The target is a NusB/RsmB/TIM44 domain-containing protein from Acholeplasmataceae.

Target sequence: MEDKIARIKAMIYLYNADINNELDLDAKFIKEKCNDKLAYSIIIGTLMKLDSIDFLINKYITNYSLNRLNYVTRSIVRSATYELIYTDAKPEVVINTALDLCHEYTELEHGESSRLVNSLLDRIYKETKDGRS

Starting minibinder: MISFKEFADDERMQKLISFLNEQVKDKDYEDALFLAELIKNILKKMRSLISEEEFEKIFNYIEKIEKEVKKLQ

Predicted complex (target, then binder):
């Protein structure tokens, strides 16, 4: 429950930063905007590794590109990818939470977002789990 | 296969280290220790993709900071 709330806060931050073209890592600003330590760590880590994360997303996304995802879906996938690769969070928890967020916040893109996100995150995890990252 | 040498991580790492130093200067010790641990965890996950020399340089600097801050608390 608390971890889901932190993931929502991270999603909202990344979404707002993305639409304003402010995805630069500004740790002081992030600390001032975010008092939840888990959310803070997800935002910092996602932005620290943003180029690597976007590379992975573009590598494994099929029939799409990162730029064609709506801003909310893009934010969910970015923060989930960070957690799958750079934390010890359980992958099934990260992926299931990402799907819940797609359902709750991107439902207007009915079915497409959830199915795409599930396939993408599963591939990212499986392909990076082999110890190559 | 992922290659991290093609990514611009150096600038972002420098920004995190700069903020870590700022927090220590401002005596925000609890927050500095939290950020230090976050940076170390990220470094551990990318260790196989950066040189041992680069990893140890940054990791040891952060541990030096943590040791100094713990003495000041």
């Amino acid at each position: 429950m608390e971890d889901k709330i932190a993931r929502i806060k991270a999603m909202i931050y990344l979404y707002n930063a993305d639409i304003n073209n402010e995805l630069d890592l500004d740790a002081k600003f992030i600390k001032e905007k975010c008092n939840d330590k888990l959310a803070y760590s997800i935002i910092i880590g996602t932005l620290m590794k943003l180029d690597s994360i976007d590379f992975l997303i573009n590598k494994y996304i099929t029939n799409y590109s990162l730029n064609r995802l709506n801003y909310v879906t893009r934010s969910i996938v970015r923060s989930a990818t960070y957690e799958l690769i750079y934390t010890d969070a359980k992958p099934e928890v990260v992926i299931n939470t990402a799907l819940d967020l797609c359902h709750e916040y991107t439902e207007l893109e009915h079915g497409e977002s959830s199915r795409l996100v599930n396939s993408l995150l599963d591939r990212i995890y499986k392909e990076t789990k082999d110890g190559r990252s | 296969m992922i290659s991290f040498k093609e990514f611009a991580d150096d600038e972002r790492m420098q920004k995190l280290i700069s903020f870590l130093n700022e927090q220590v200067k401002d005596k925000d010790y609890e927050d500095a220790l939290f950020l230090a641990e976050l940076i170390k965890n990220i470094l551990k996950k990318m260790r196989s993709l950066i040189s041992e020399e680069e990893f140890e340089k940054i990791f040891n600097y952060i541990e030096k900071i943590e040791k100094e801050v713990k003495k000041l608390q």

All the structures and binding outcomes that follow come from computation, and none has been measured.

What happens when the binder takes I2F, F4A and L38M together? I2 has no lasting contact, F4 rests against the target's S52, and L38, in the binder's second helix, lies against the target's S41 and I44.

Prediction: The effect is strongly negative, and no reliable complex emerges. Shrinking F4 or reshaping L38 may spoil the fit, but the edits cannot be separated. The starting design remains the incumbent.

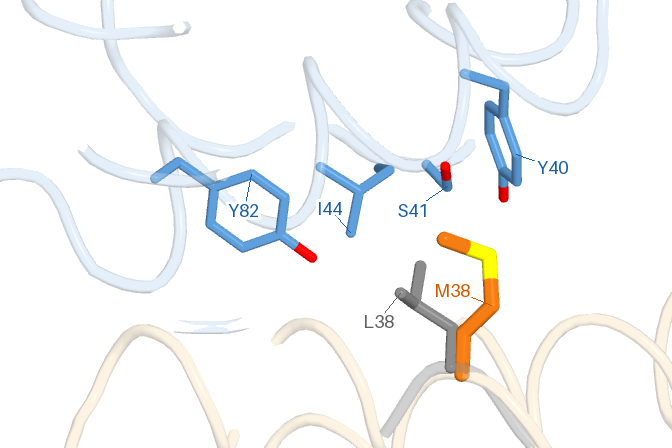
L38M beside the target's Y40, S41 and I44, with the old side chain gray, the new one orange and target residues blue. Dashes in these pictures mark polar contacts in a single prediction; the text goes by what most predictions agree on, which may be fewer bonds.

How do M1L, D9E and F19M fare? M1 is free of the target. In the binder's first helix, D9 forms a salt bridge with the target's K49, and F19 covers the target's A27, K28 and K31.

Prediction: They are expected to reduce affinity sharply, leaving the binder's placement uncertain. E9 keeps the negative charge, so the loss of the broad F19 ring is a plausible cause.

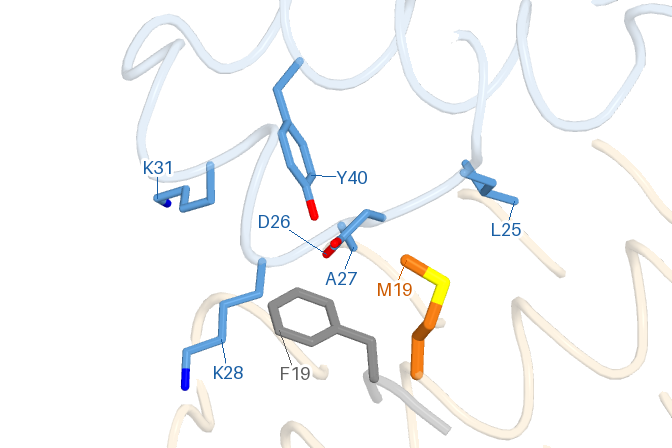
F19M near the target's A27, K28 and K31.

What about K45G alone? The binder's K45 lies along the target's Y86 and T87 and pairs with its D88.

Prediction: The effect is large and negative. G45 only grazes the target's K49, and the binder's D9 loses its salt bridge to that lysine. New contacts elsewhere, including a bridge from binder E30 to target K37, apparently cannot make up for the lost grip around Y86.

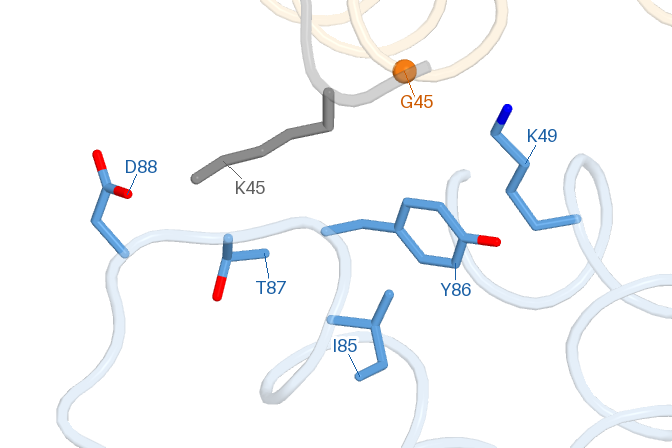
K45G with the target's K49, Y86, T87 and D88.

What does F7L do, given that the binder's F7, in the first helix, makes no regular contact with the target?

Prediction: It is expected to enhance affinity, and this candidate becomes the incumbent. L7 also stays off the target, but the binder's I42 and M46 now reach the target's Y82 and Y86, respectively. The smaller side chain may let the helices settle differently.

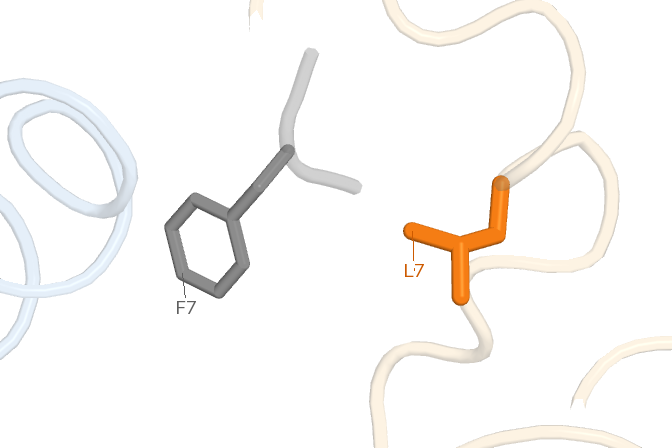
F7L, with no target residue near enough to be drawn.

How does the incumbent respond to L16H, F34M and L49Y? L16 sits against the target's L25, I44 and M48, F34 against its K37, Y40 and S41, and the binder's L49 has no settled partner.

Prediction: The effect is negative, and the binder changes position. H16 keeps only M48, M34 keeps only Y40, and Y49 finds nothing. The binder's R12, F19 and E22 each lose a contact too. Polar histidine probably suits the greasy patch poorly, and methionine may cover less than the ring does.

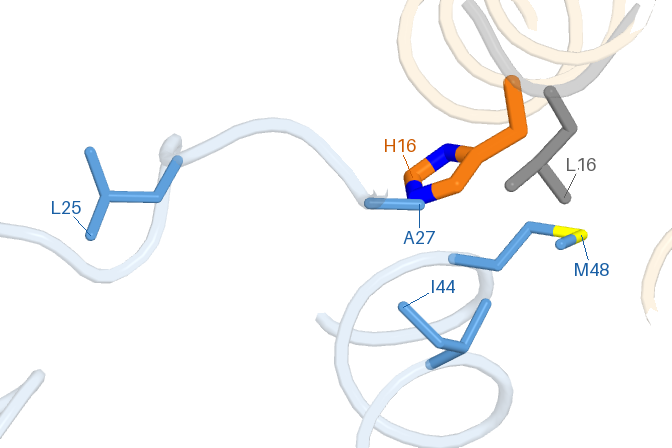
L16H among the target's L25, I44 and M48.

And Q14G, L35Q and L49E? The binder's Q14 and L49 do not engage the target, while L35 just brushes the target's Y40.

Prediction: The effect is positive, and all three edits pass into the new incumbent. G14 makes no contact, but Q35 hydrogen-bonds to Y40, which the binder's L38 now meets as well. E49 forms a salt bridge with the target's K49 and both leans on and hydrogen-bonds to its Y86. These polar pairings likely outweigh a few losses, such as the bond from binder Q23 to target K31.

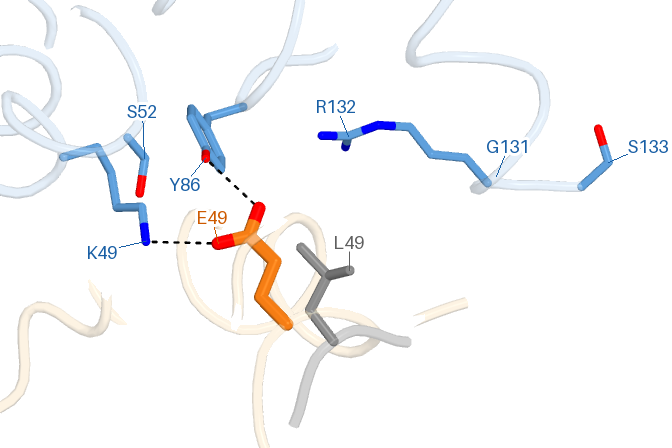
L49E near the target's K49, Y86 and R132.

What comes of K5L, in the binder's opening loop, where K5 keeps clear of the target?

Prediction: Affinity is expected to stay about the same, so the incumbent stands. L5 reaches the target's D51 and F55, but burying part of a charged aspartate may offset any gain from the ring.

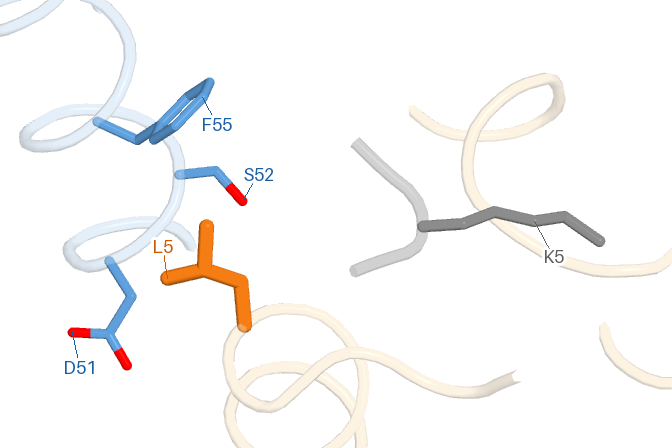
K5L beside the target's D51, S52 and F55.

Where do L7Y, R12L and F19Y lead? L7 is off the interface, R12 lies across the target's L25 and M48 and pairs with its D51, and F19 covers its A27, K28 and K31.

Prediction: The effect is strongly negative, with no dependable binding arrangement. Leucine cannot replace arginine's salt bridge, though either tyrosine could also be responsible.

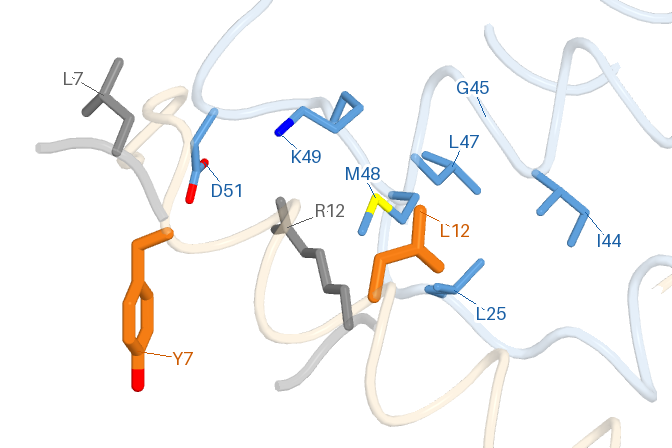
R12L and L7Y, with the target's L25, M48 and D51.

What if the only edit is E49M? The binder's E49 holds the target's K49 by charge, and its Y86 by packing and a hydrogen bond.

Prediction: This is expected to reduce affinity greatly. M49 merely skims Y86, although the binder's M46 picks up K49. Since methionine is roughly as long as glutamate, the carboxylate seems to be what matters.

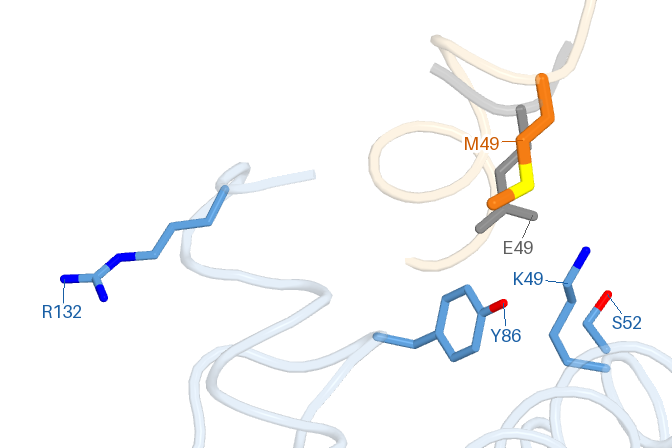
E49M near the target's K49 and Y86.

How does Q35W play out, where the binder's Q35 hydrogen-bonds to the target's Y40?

Prediction: A large negative effect follows, and the complex can no longer be modelled with confidence. Tryptophan is probably too bulky for a spot that accepts leucine and glutamine.

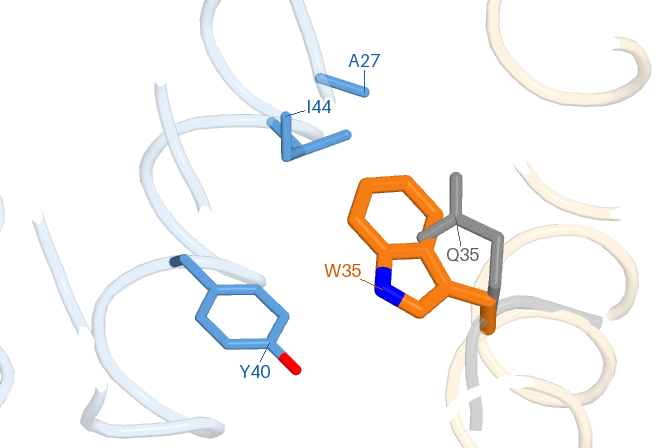
Q35W beside the target's A27, Y40 and I44.

What of M1L, F19D and N41L? M1 has no partner, F19 spans the target's A27, K28 and K31, and the binder's N41 lightly touches the target's Y86.

Prediction: Affinity is expected to fall steeply, and no clear docking is found. Aspartate might seem a match for two lysines, but F19 probably lies on their hydrocarbon stems, which a short acid covers poorly. The other edits may contribute.

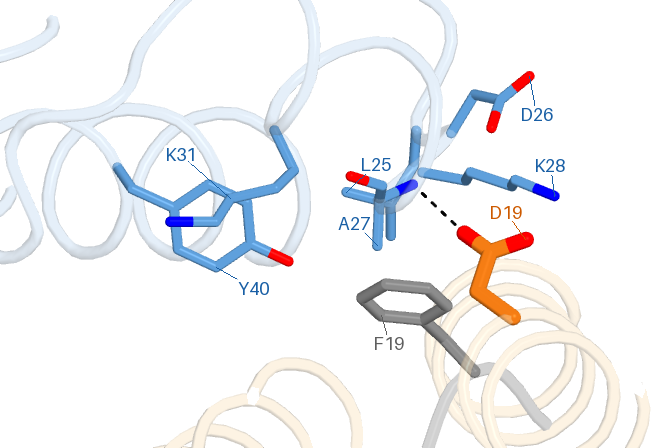
F19D with the target's A27, K28 and K31.

What follows from K15Y, F19Y and E49R? The binder's K15 rests on the target's L25, F19 on its A27, K28 and K31, and E49 bonds to its K49 and Y86.

Prediction: The effect is heavily negative, leaving the complex unresolved. R49 would put a positive charge beside the target's lysine, so the tyrosines need not be the cause.

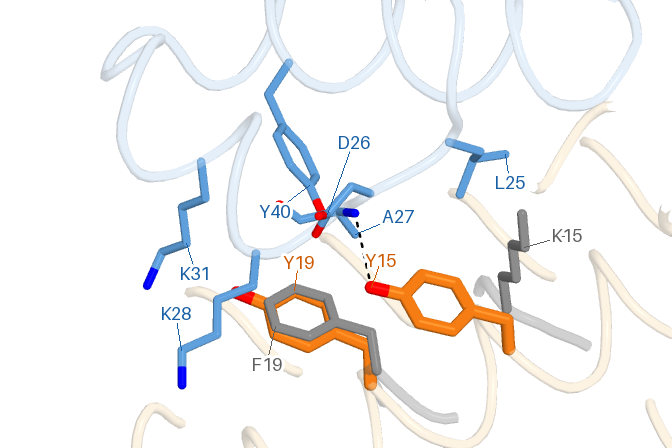
F19Y and K15Y near the target's L25, A27, K28 and K31.

And if E49R comes with L7I and K15H? L7 is away from the target, K15 meets the target's L25, and E49 holds its K49 and Y86.

Prediction: A severe reduction in affinity is expected, again without a trustworthy structure. The binder keeps F19 this time, which adds to the suspicion on the charge reversal without isolating it.

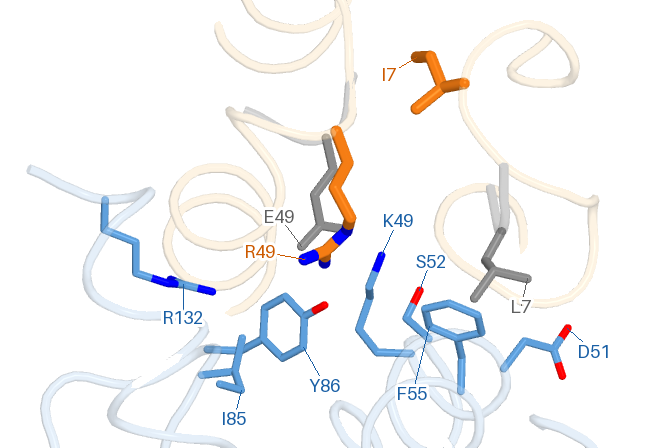
E49R and L7I, with the target's K49, D51, F55 and Y86.

What do M1E, F19I and E49P bring? M1 touches nothing consistently, F19 lies over the target's A27, K28 and K31, and E49 links to its K49 and Y86.

Prediction: Their effect is strongly negative, and the binder finds no definite position. Proline removes the carboxylate and tends to break helices, while isoleucine lacks the flat face of F19. Either could matter.

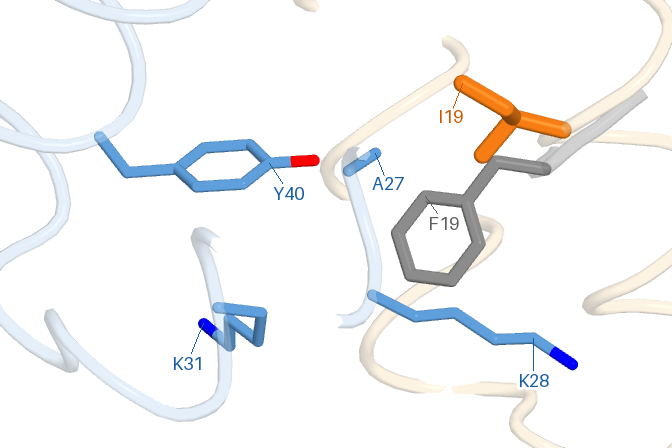
F19I beside the target's A27, K28, K31 and Y40.

How about L7D, K45R and E49Q? L7 is off the interface, and E49 engages the target's K49 and Y86. K45 lies along the target's Y86 and T87, pairs with its D88 and makes a backbone hydrogen bond with its R132.

Prediction: The candidate is expected to reduce affinity substantially. R45 keeps the packing and salt bridge and bonds to the backbone of the target's I85 and T87. Q49 retains only a hydrogen bond to K49, and D7 contacts nothing. Losing the charge at 49 is a likely cost, and aspartate at 7 may disturb the binder's own packing.

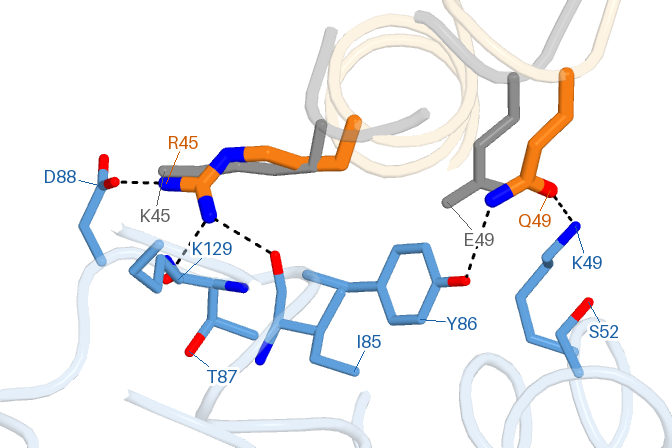
K45R and E49Q with the target's K49, I85, Y86, T87 and D88.

What happens with E6N, D10A and K45G? The binder's E6 and D10 have no regular partners, while K45 contacts the target's Y86, T87, D88 and R132.

Prediction: The effect is positive, and this candidate takes over as the incumbent. N6 grazes the target's S52, A10 stays clear, and G45 brushes its I85 and Y86. The binder's M46 settles against Y86, while K15 loosens from the target's L25. Why the glycine is now tolerated is uncertain: E49 may secure this end of the interface, or the two accompanying edits may compensate.

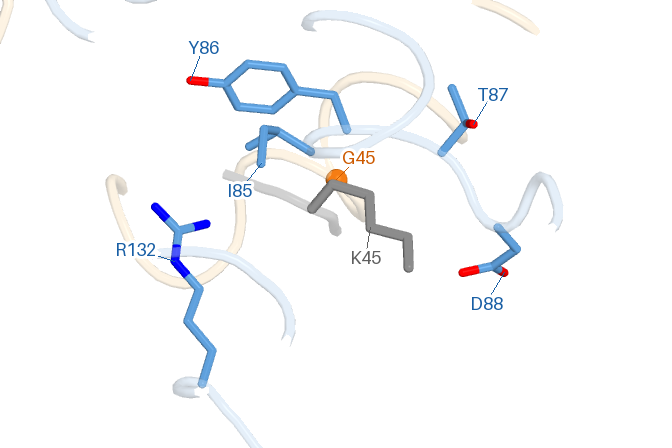
K45G near the target's I85, Y86, T87 and D88.

What does L38Y do to the binder, whose L38 nestles against the target's Y40, S41 and I44?

Prediction: It is expected to reduce affinity by a wide margin. Y38 hydrogen-bonds to the backbone of the target's S41 and G45, and the binder's R12 to that of M48, but the contact of position 38 with Y40 is gone. The ring probably fits poorly against the target helix, despite the added bonds.

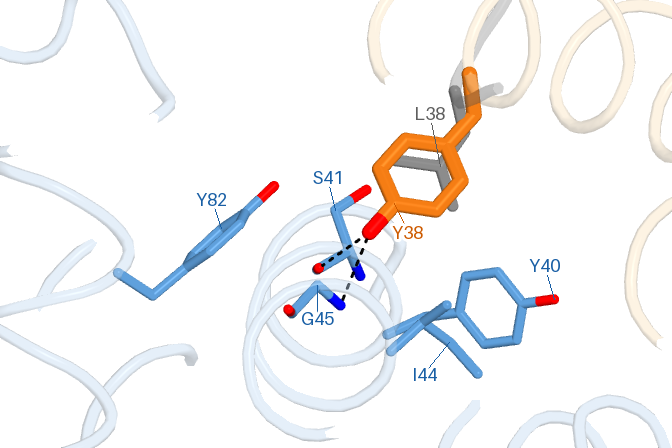
L38Y against the target's Y40, S41, I44 and G45.

How do D9E, K15R and F19S compare? D9 pairs with the target's K49, K15 only skims its L25, and F19 covers its A27, K28 and K31.

Prediction: The effect is negative. E9 keeps its bridge and adds a hydrogen bond to the target's S52, and R15 bonds to the target's D24 and the backbone of L25. S19, however, hardly reaches A27, and the binder's E22 loses its bridge to K28. The new polar contacts seem not to repay the missing ring.

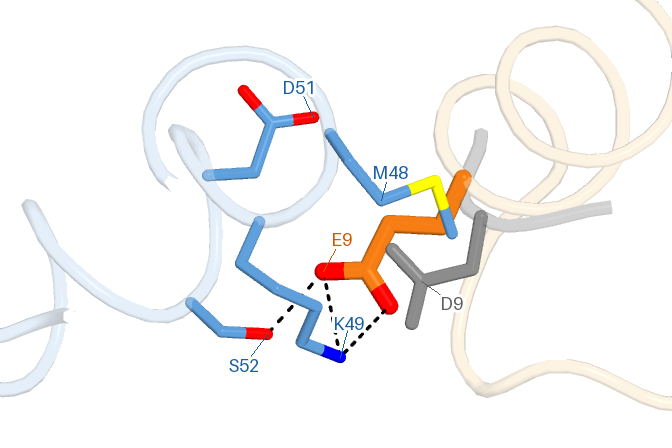
D9E near the target's K49, D51 and S52.

The best design overall carries E6N, F7L, D10A, Q14G, L35Q, K45G and L49E. Its interface is modelled with confidence, and it is expected to bind far better than the start.

Final sequence: MISFKNLADAERMGKLISFLNEQVKDKDYEDALFQAELIKNILKGMRSEISEEEFEKIFNYIEKIEKEVKKLQ

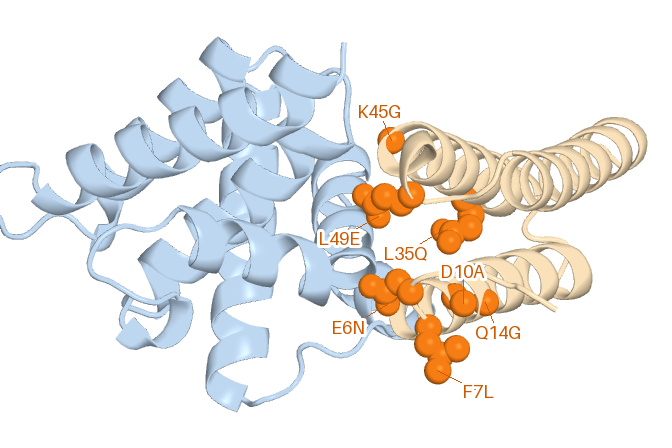
The final complex, with the target pale blue, the binder pale orange and the side chains that differ from the start as orange spheres.

The predictions favor a hydrophobic center, with the binder's M13, L16, L38 and M46 covering the target's L25, I44 and M48. Phenylalanines at 19 and 34 flank it, the first over the target's A27, K28 and K31 and the second over its K37 and Y40, though neither is tested alone. Away from the interface, leucine is preferred to phenylalanine at 7.

Around that center, they favor an acid at binder position 49 for the target's K49 and Y86, and glutamine at 35 for its Y40. The binder's D9, R12, E22 and D31 complete the rim, pairing with the target's K49, D51, K28 and K31, respectively. They disfavor bulky rings at 35 and 38, loss of the negative charge at 49, and small or polar residues at 16 and 19. Glycine at 45 is favored only alongside other edits, so it should not be assumed to transfer to another design.